# Mutating a minibinder against a Ligilactobacillus acetyltransferase

The starting design is a 66-residue, three-helix minibinder that sits against a helix and nearby loops and strands of its target, ribosomal protein S18-alanine N-acetyltransferase from Ligilactobacillus. All structures and outcomes here are computed, not measured.

Target: MTNYKTMFKQYKKVYSFEECLYQNRITLRQAIVTDINSFLQIEEDVYDGKTPWNHTAFLQEMLNNRRSIYISAVAKNEVIAFIGIDFYPLKCEAHITNFAVVTPYQGQGLAKFMMKKVMDFCKDEGYKVISLEVNNNNIIAKSLYAKMGFKEGKFLKNYYTETLEDAIEMYVYL

Starting design: MSPEAERILRARMREISDSGERLTPDQRFNRYAEALKAAGFDTSKSKSELENMVADALIYFAEKEQ

Co-folded model of the target and the binder:
């Protein structure tokens, strides 16, 4: 099984992932275990005090899933966003498992910047599609992904087990 | 942990890592709980205690790989 954490680390050394967004210098790097506390704080901010992924869930993906990477966005020495990706090489598919930006940094193009870097990596590695699920009621996120070239796919009834809310699959071809 | 338990748990955790299945966090947690049970650990504890056992196992093997 290919270790995507090693591949992404080597890829990052070839390309700069720095960007200035509204006078904030943003650095993208592979996530480390101590970032999990920041991920939980971002979830609490974005999801009204709830953490859909808990500490153990992040540990599972970051420590024992060789097909997964997490990327942290850092501004002023603080983790302010993150994105998680699972790779399915036989399908040539990369699947976004988690993607959140802390409220003060929203609306500045950071999500688009992070997704662009993920798309570039996936395309360079021979992947053909990036997929994700989004809450069907989240019109803002659906609009954002549509502007990034994602198309709607399968409707997923009662996808979120705690709220029984629906999700919609979205895809972009690379 | 005993050498036998470590061998079983490592093998089961590797299977979870190498799976091509798209799993939710709860589904993955249940797979780790099954791995602990197969390795001989007591998994009849509270969910919170079982989560700590899963976290401890994950950290244990991550440290041994460094």
């Amino acid at each position: 099984m290919t270790n995507y954490k090693t591949m992404f680390k080597q890829y990052k050394k070839v390309y700069s992932f720095e960007e200035c967004l509204y006078q904030n210098r943003i650095t993208l790097r592979q996530a480390i275990v101590t970032d999990i506390n920041s991920f939980l704080q971002i979830e609490e901010d974005v999801y009204d005090g709830k953490t859909p992924w808990n500490h153990t869930a992040f540990l599972q993906e970051m420590l024992n899933n060789r097909r997964s990477i997490y990327i942290s966005a850092v501004a002023k020495n603080e983790v302010i966003a993150f994105i998680g990706i699972d790779f399915y090489p036989l399908k040539c598919e990369a699947h976004i498992t988690n993607f959140a930006v802390v409220t003060p940094y929203q609306g500045q193009g950071l999500a688009k910047f992070m997704m662009k870097k993920v798309m570039d990596f996936c395309k360079d590695e021979g992947y053909k599609v990036i997929s994700l699920e989004v809450n069907n009621n989240n019109i803002i996120a659906k609009s954002l992904y549509a502007k990034m070239g994602f198309k709607e796919g399968k409707f997923l009834k009662n996808y979120y087990t705690e709220t029984l809310e629906d999700a919609i699959e979205m895809y972009v071809y690379l | 942990m005993s050498p036998e338990a470590e061998r079983i748990l490592r093998a089961r955790m590797r299977e979870i890592s190498d799976s091509g299945e798209r799993l939710t966090p709860d589904q993955r947690f249940n797979r780790y709980a099954e791995a602990l049970k197969a390795a001989g650990f007591d998994t009849s504890k509270s969910k919170s205690e079982l989560e700590n056992m899963v976290a401890d196992a994950l950290i244990y093997f991550a440290e041994k790989e460094q």

Binder residues M13, S17, Y32 and L58 gather around target N64, while the binder's R28 pairs with target E61. From a binder loop, R22 reaches target Y88, E93, H95 and E133. Each mutant is made from the best design so far, and only improvements are carried forward.

## R7->S/S17->R

Problem: Does R7->S/S17->R gain or lose predicted affinity compared with the starting design?

Solution: Neither; predicted affinity is conserved. Binder position 7 makes no lasting contact either way. Arginine at 17 still rests on target N64 but gives up serine's hydrogen bonds to the backbone of target N64 and R66. The contacts do not explain why this is tolerated.

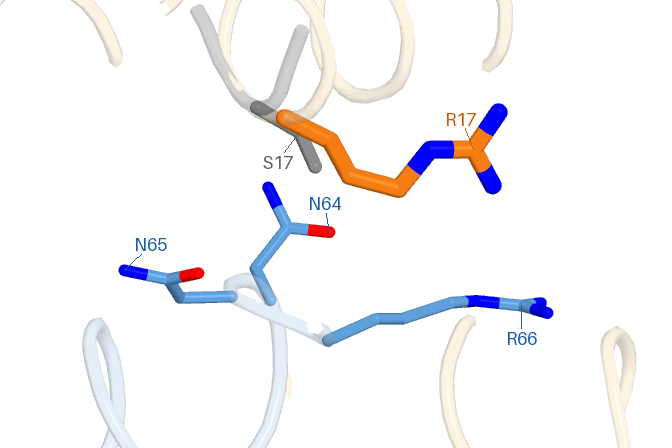
S17->R beside target N64, N65 and R66, with the old side chain gray, the new one orange and target residues blue. Throughout, dashed lines are the polar contacts of just the one model drawn; the text counts only contacts that most of the models share.

## S17->E

Problem: Before S17->E goes on the order sheet, is it predicted to hurt binding?

Solution: Yes, predicted binding suffers. The mutant cannot be placed reliably on the target, so its contacts are unknown. Glutamate may be a poor substitute for the serine hydroxyl that bonds to the target backbone.

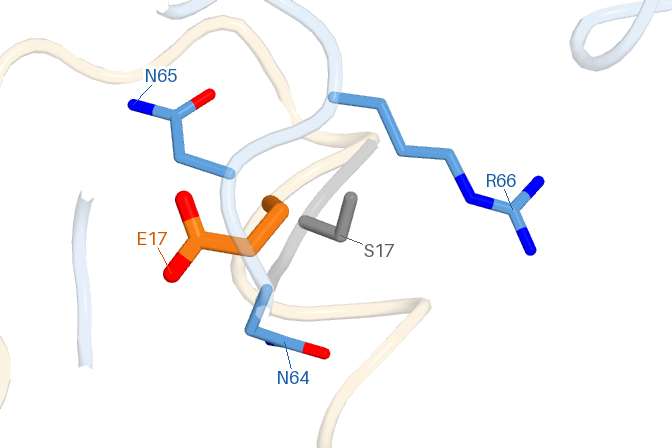
S17->E beside target N64, N65 and R66.

## Y32->L/L58->V

Problem: Can Y32->L/L58->V be regarded as beneficial for modelled binding?

Solution: Yes, the predicted benefit is large, and both mutations are carried forward. Leucine at 32 stays against target Q60 but drops tyrosine's packing and hydrogen bond with target N64. At 58, leucine touched target L59, Q60 and N64, whereas valine meets the hydrophobic target pair L59 and L63.

Elsewhere, binder D18 gains a salt bridge to target R66, and binder P25 and R28 gain hydrogen bonds. Smaller side chains may let the binder settle better around target N64, though this mutant cannot divide the credit between them.

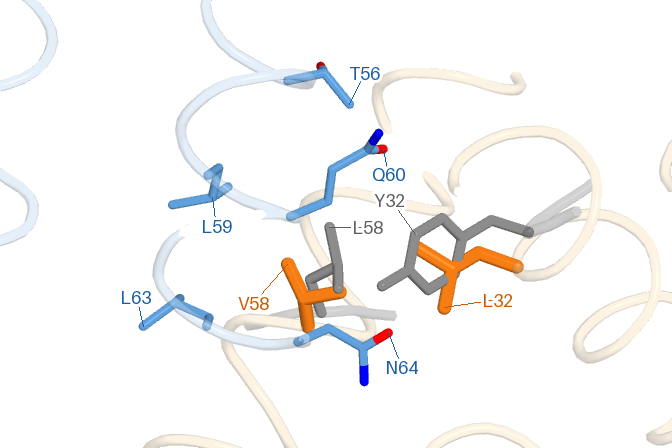
Y32->L/L58->V with target T56, L59, Q60, L63 and N64.

## D18->H

Problem: Tighter or looser predicted binding after D18->H?

Solution: Neither, really, so D18 stays. Histidine replaces the salt bridge to target R66 with a hydrogen bond and packing against the same residue, apparently an even trade.

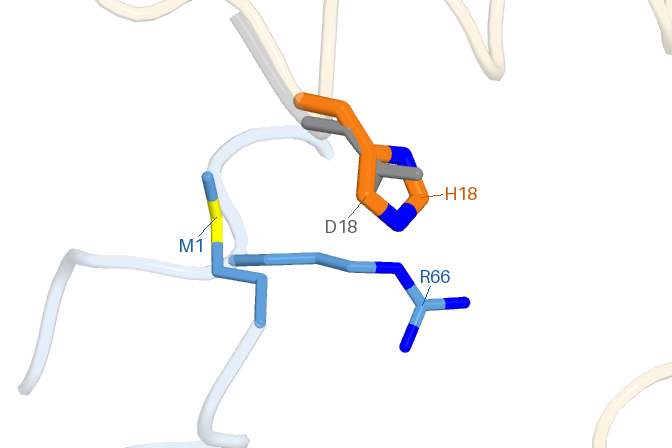
D18->H near target M1 and R66.

## A55->Q

Problem: Does A55->Q gain or lose predicted affinity against the best design so far?

Solution: It gains predicted affinity and is carried forward. Alanine, on the binder's third helix, only grazes target T56 and L59. Glutamine lies against both and hydrogen-bonds to T56, suggesting that its reach and polar tip suit this partly polar, partly hydrophobic patch.

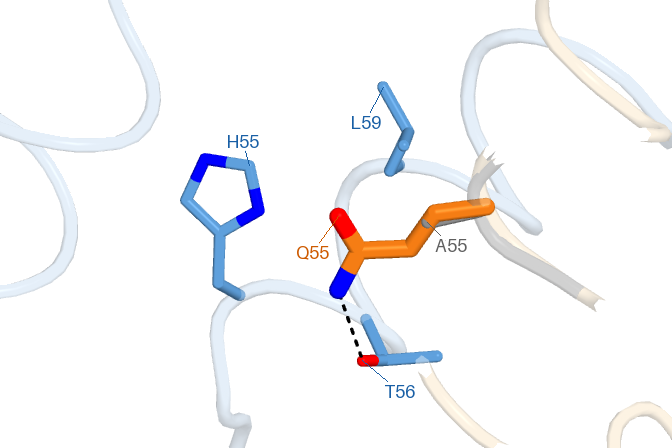
A55->Q facing target H55, T56 and L59.

## S17->Q

Problem: Before ordering S17->Q, should we expect it to hurt binding?

Solution: Yes, predicted binding suffers badly. Glutamine makes its own hydrogen bonds to target N64 and R66, but serine's bond to the R66 backbone disappears. Binder M13 and R28 also lose hydrogen bonds to target N64, so the new side chain may disturb the surrounding network.

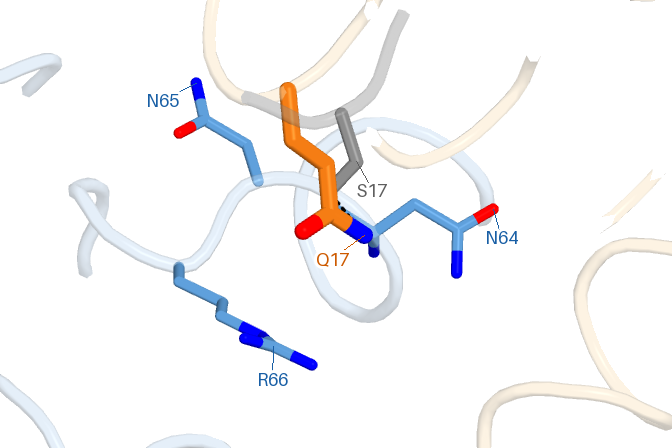
S17->Q beside target N64, N65 and R66.

## L32->Y

Problem: Is L32->Y beneficial for predicted engagement of the target?

Solution: No, it is predicted to be highly detrimental. Tyrosine recovers its packing and hydrogen bond with target N64, yet binder S17 stops packing against target R66 and binder R22 loses its hydrogen bond to target H95. This reversal isolates position 32 and shows that leucine matters here, perhaps because a ring shifts the binder.

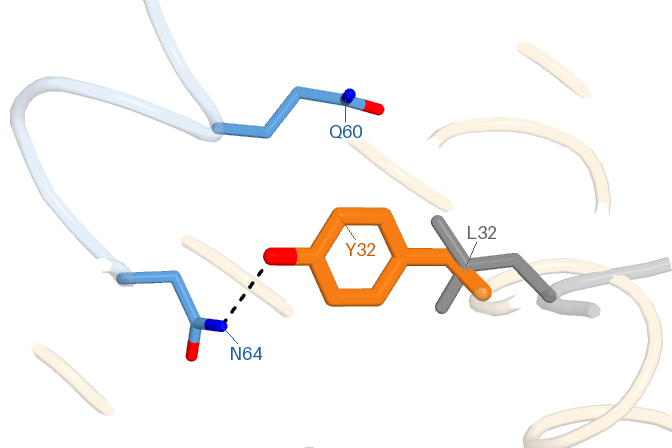
L32->Y against target Q60 and N64.

## R28->Y/E65->Y

Problem: Is modelled binding tighter or looser after R28->Y/E65->Y?

Solution: Much looser in the prediction, with no dependable placement. Binder R28 had a salt bridge to target E61 and hydrogen bonds to target N64, while binder E65 had no lasting contact. Losing the arginine is the likelier cause, although neither mutation is tested alone.

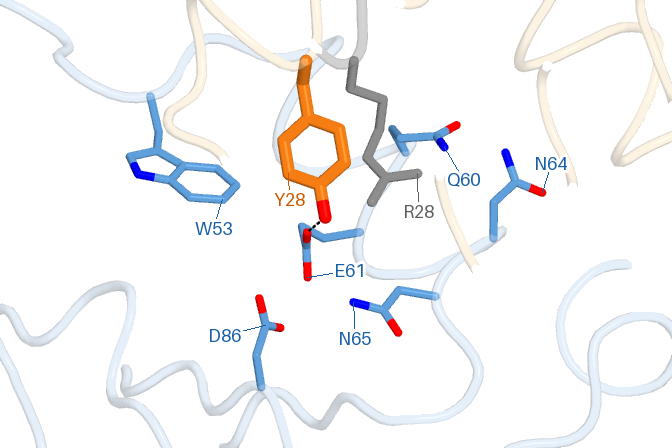
R28->Y among target W53, Q60, E61, N64, N65 and D86.

## S17->A/E51->K

Problem: Does S17->A/E51->K gain or lose computed affinity?

Solution: It loses a great deal of computed affinity, and its position becomes uncertain. Alanine lacks the hydroxyl that bonded to the backbone of target R66. Lysine reverses the charge of a residue that hydrogen-bonded to target N54 and touched target T56. Either could be responsible.

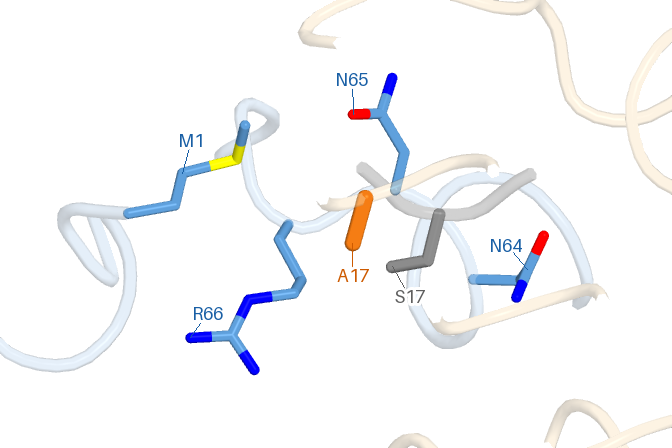
S17->A near target N64, N65 and R66, with the mutant laid onto the earlier design's pose.

## S2->D/L32->Y

Problem: Before S2->D/L32->Y is ordered, is any harm to binding expected?

Solution: Yes, predicted binding suffers greatly. Binder position 2 has no steady partner before or after. Tyrosine at 32 again presses on target N64, while binder M13 loses its backbone hydrogen bond and binder S17 its packing. Given the result for L32->Y alone, tyrosine probably explains the loss.

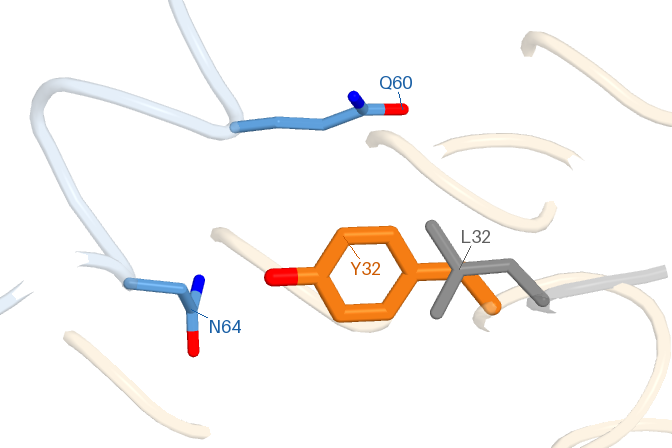
L32->Y beside target Q60 and N64.

## I16->Y/S17->D

Problem: Can I16->Y/S17->D be counted as beneficial for predicted binding?

Solution: No, it is modelled as strongly detrimental. Binder position 16 merely brushes the target with either side chain. Aspartate at 17 exchanges serine's contacts with target N64 and R66 for a backbone hydrogen bond to target R67, and binder D18 loses its salt bridge. The first helix appears to shift, though neither mutation can be singled out.

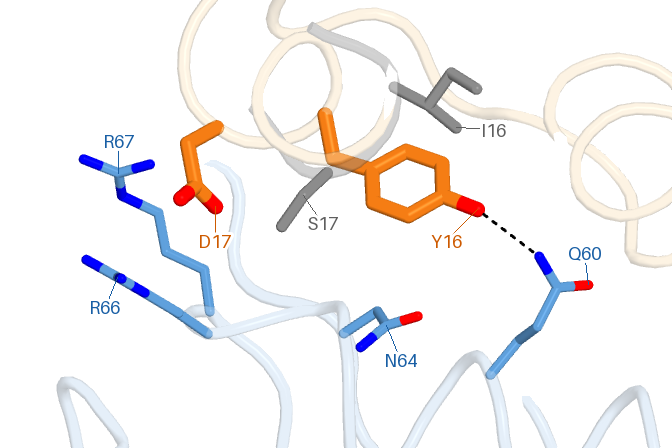
I16->Y/S17->D near target Q60, N64, R66 and R67, with the old binder laid onto the new pose.

## Q55->H

Problem: Tighter or looser computed binding after Q55->H?

Solution: Far looser, by prediction. Histidine still touches target L59 but loses the packing and hydrogen bond at target T56, and binder E51 lets go of target N54. The rigid ring probably cannot put a polar atom where glutamine's flexible amide does.

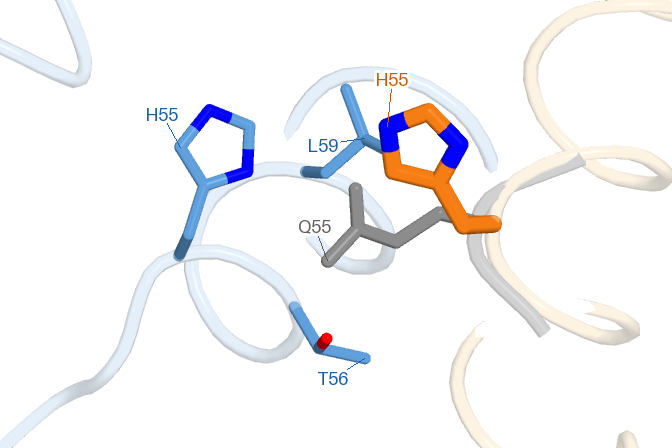
Q55->H facing target H55, T56 and L59.

## F29->S/E65->H

Problem: Is F29->S/E65->H expected to gain or lose affinity?

Solution: Expected affinity falls sharply, and no trustworthy arrangement emerges. Binder F29 rested on target T56, whereas binder E65 had no regular partner. Serine may remove support for both the interface and the binder's fold, but the paired mutations leave this unresolved.

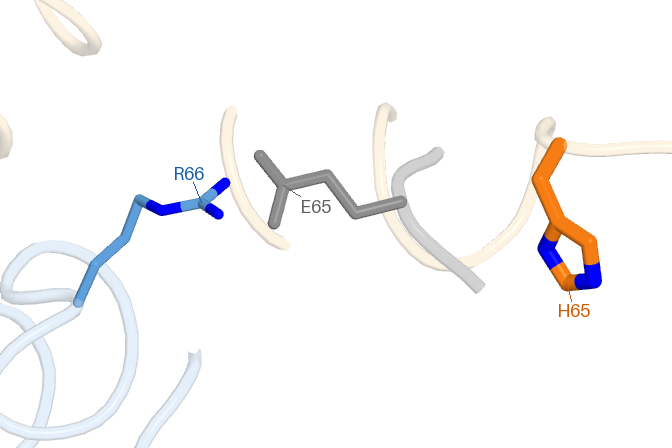
E65->H near target R66, with the mutant laid onto the earlier design's pose.

## R22->E

Problem: Before R22->E joins the order sheet, is it predicted to hurt binding?

Solution: Yes, predicted binding suffers severely, leaving no reliable pose. The loop arginine lay against target Y88 and H95, hydrogen-bonded to H95 and formed a salt bridge with target E133. Glutamate plausibly turns that attraction into repulsion.

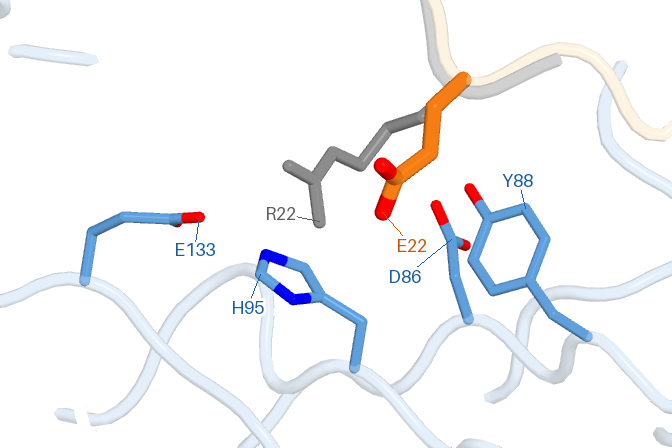
R22->E near target D86, Y88, H95 and E133, with the mutant laid onto the earlier design's pose.

## S17->A/R22->E

Problem: Does S17->A/R22->E benefit modelled engagement of the target?

Solution: No, it is predicted to be very detrimental, and the binder's placement is unclear. It removes both the hydroxyl facing target R66 and the positive charge facing target E133. Since R22->E is so damaging alone, this says little about alanine at 17.

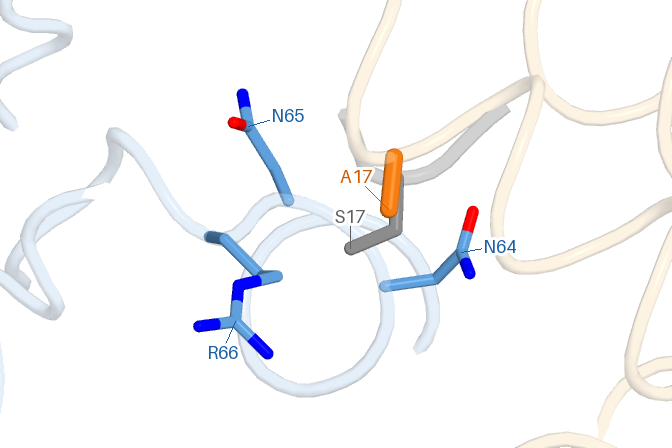
S17->A near target N64, N65 and R66, with the mutant laid onto the earlier design's pose.

## D18->E

Problem: Should we expect tighter or looser binding after D18->E?

Solution: Neither, really; predicted binding is about the same, and D18 remains. Glutamate preserves the salt bridge to target R66, adding packing there and a backbone hydrogen bond to target R67. These extra contacts bring no evident advantage.

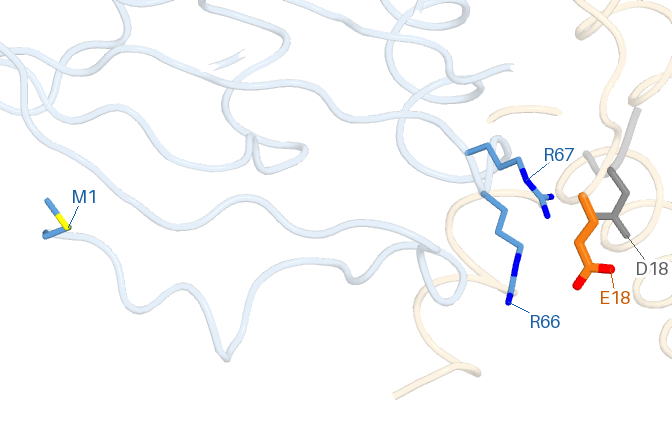
D18->E near target M1, R66 and R67.

## S17->D/A62->G

Problem: Does S17->D/A62->G gain or lose predicted affinity?

Solution: It loses heavily in predicted affinity and has no well-defined position. Aspartate replaces the serine that met target N64 and R66. Glycine removes the methyl group touching target L63 and may loosen the binder's third helix. Their separate effects are unknown.

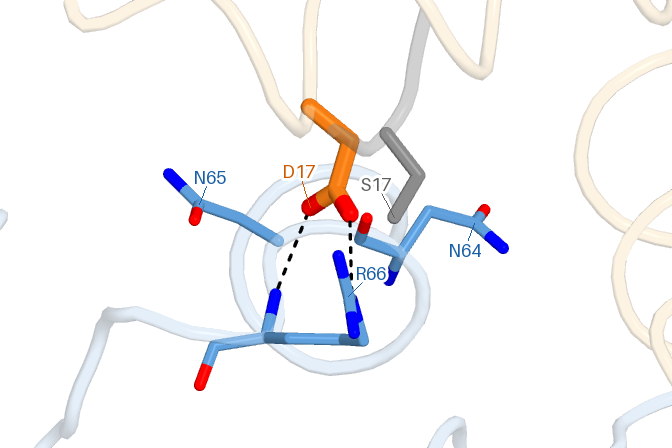
S17->D beside target N64, N65 and R66.

## R14->K/L32->F

Problem: Before we order R14->K/L32->F, is it expected to hurt binding?

Solution: Yes, predicted binding is much worse. Lysine at 14 ends arginine's close approach to the like-charged target R66, which should be harmless. Phenylalanine at 32, however, only skims target Q60 and N64, and binder M13 and S17 lose contacts. The resemblance to the tyrosine mutants suggests that the ring is responsible.

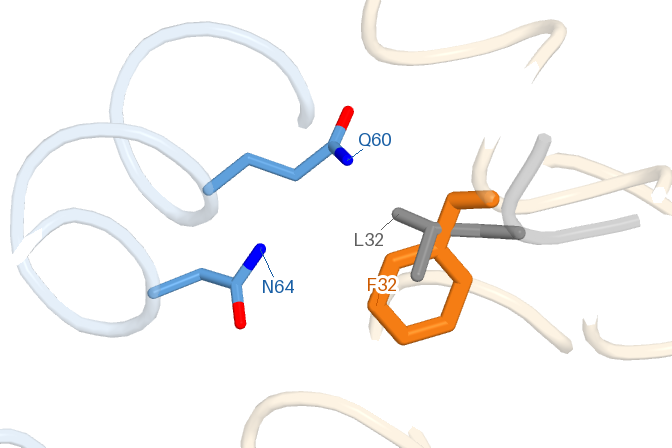
L32->F beside target Q60 and N64.

## The final design

The best design overall carries Y32->L/A55->Q/L58->V. It is predicted to bind far better than the starting design, and its interface is modelled with confidence.

Final design: MSPEAERILRARMREISDSGERLTPDQRFNRLAEALKAAGFDTSKSKSELENMVQDAVIYFAEKEQ

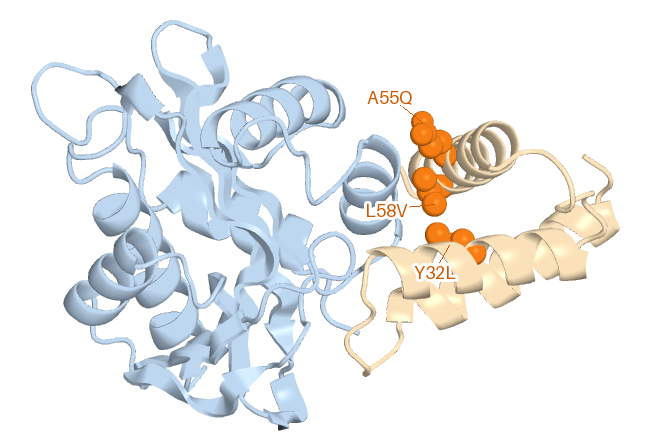
The final complex, with the target pale blue, the binder pale orange and the side chains changed by Y32->L/A55->Q/L58->V as orange spheres.

## What this target wants from a binder

Along the target helix, the predictions favor modest aliphatic side chains: binder L32 against target Q60, accompanied by binder V58 against target L59 and L63, although valine is never tested alone. At binder position 55 they prefer glutamine, which spans target T56 and L59, over alanine or histidine.

Around this patch, they favor keeping binder R22 opposite target E133 and, less certainly, binder R28 opposite target E61. Serine is the safest choice at binder position 17, beside target N64 and R66. Only arginine is tolerated there, in a double mutant of the starting design. Binder position 18 is more forgiving, with aspartate, glutamate and histidine all engaging target R66.

The predictions argue against aromatic rings at binder position 32, acidic residues at 17 or 22, and new hydrogen bonds that come at the expense of the network around target N64 and R66.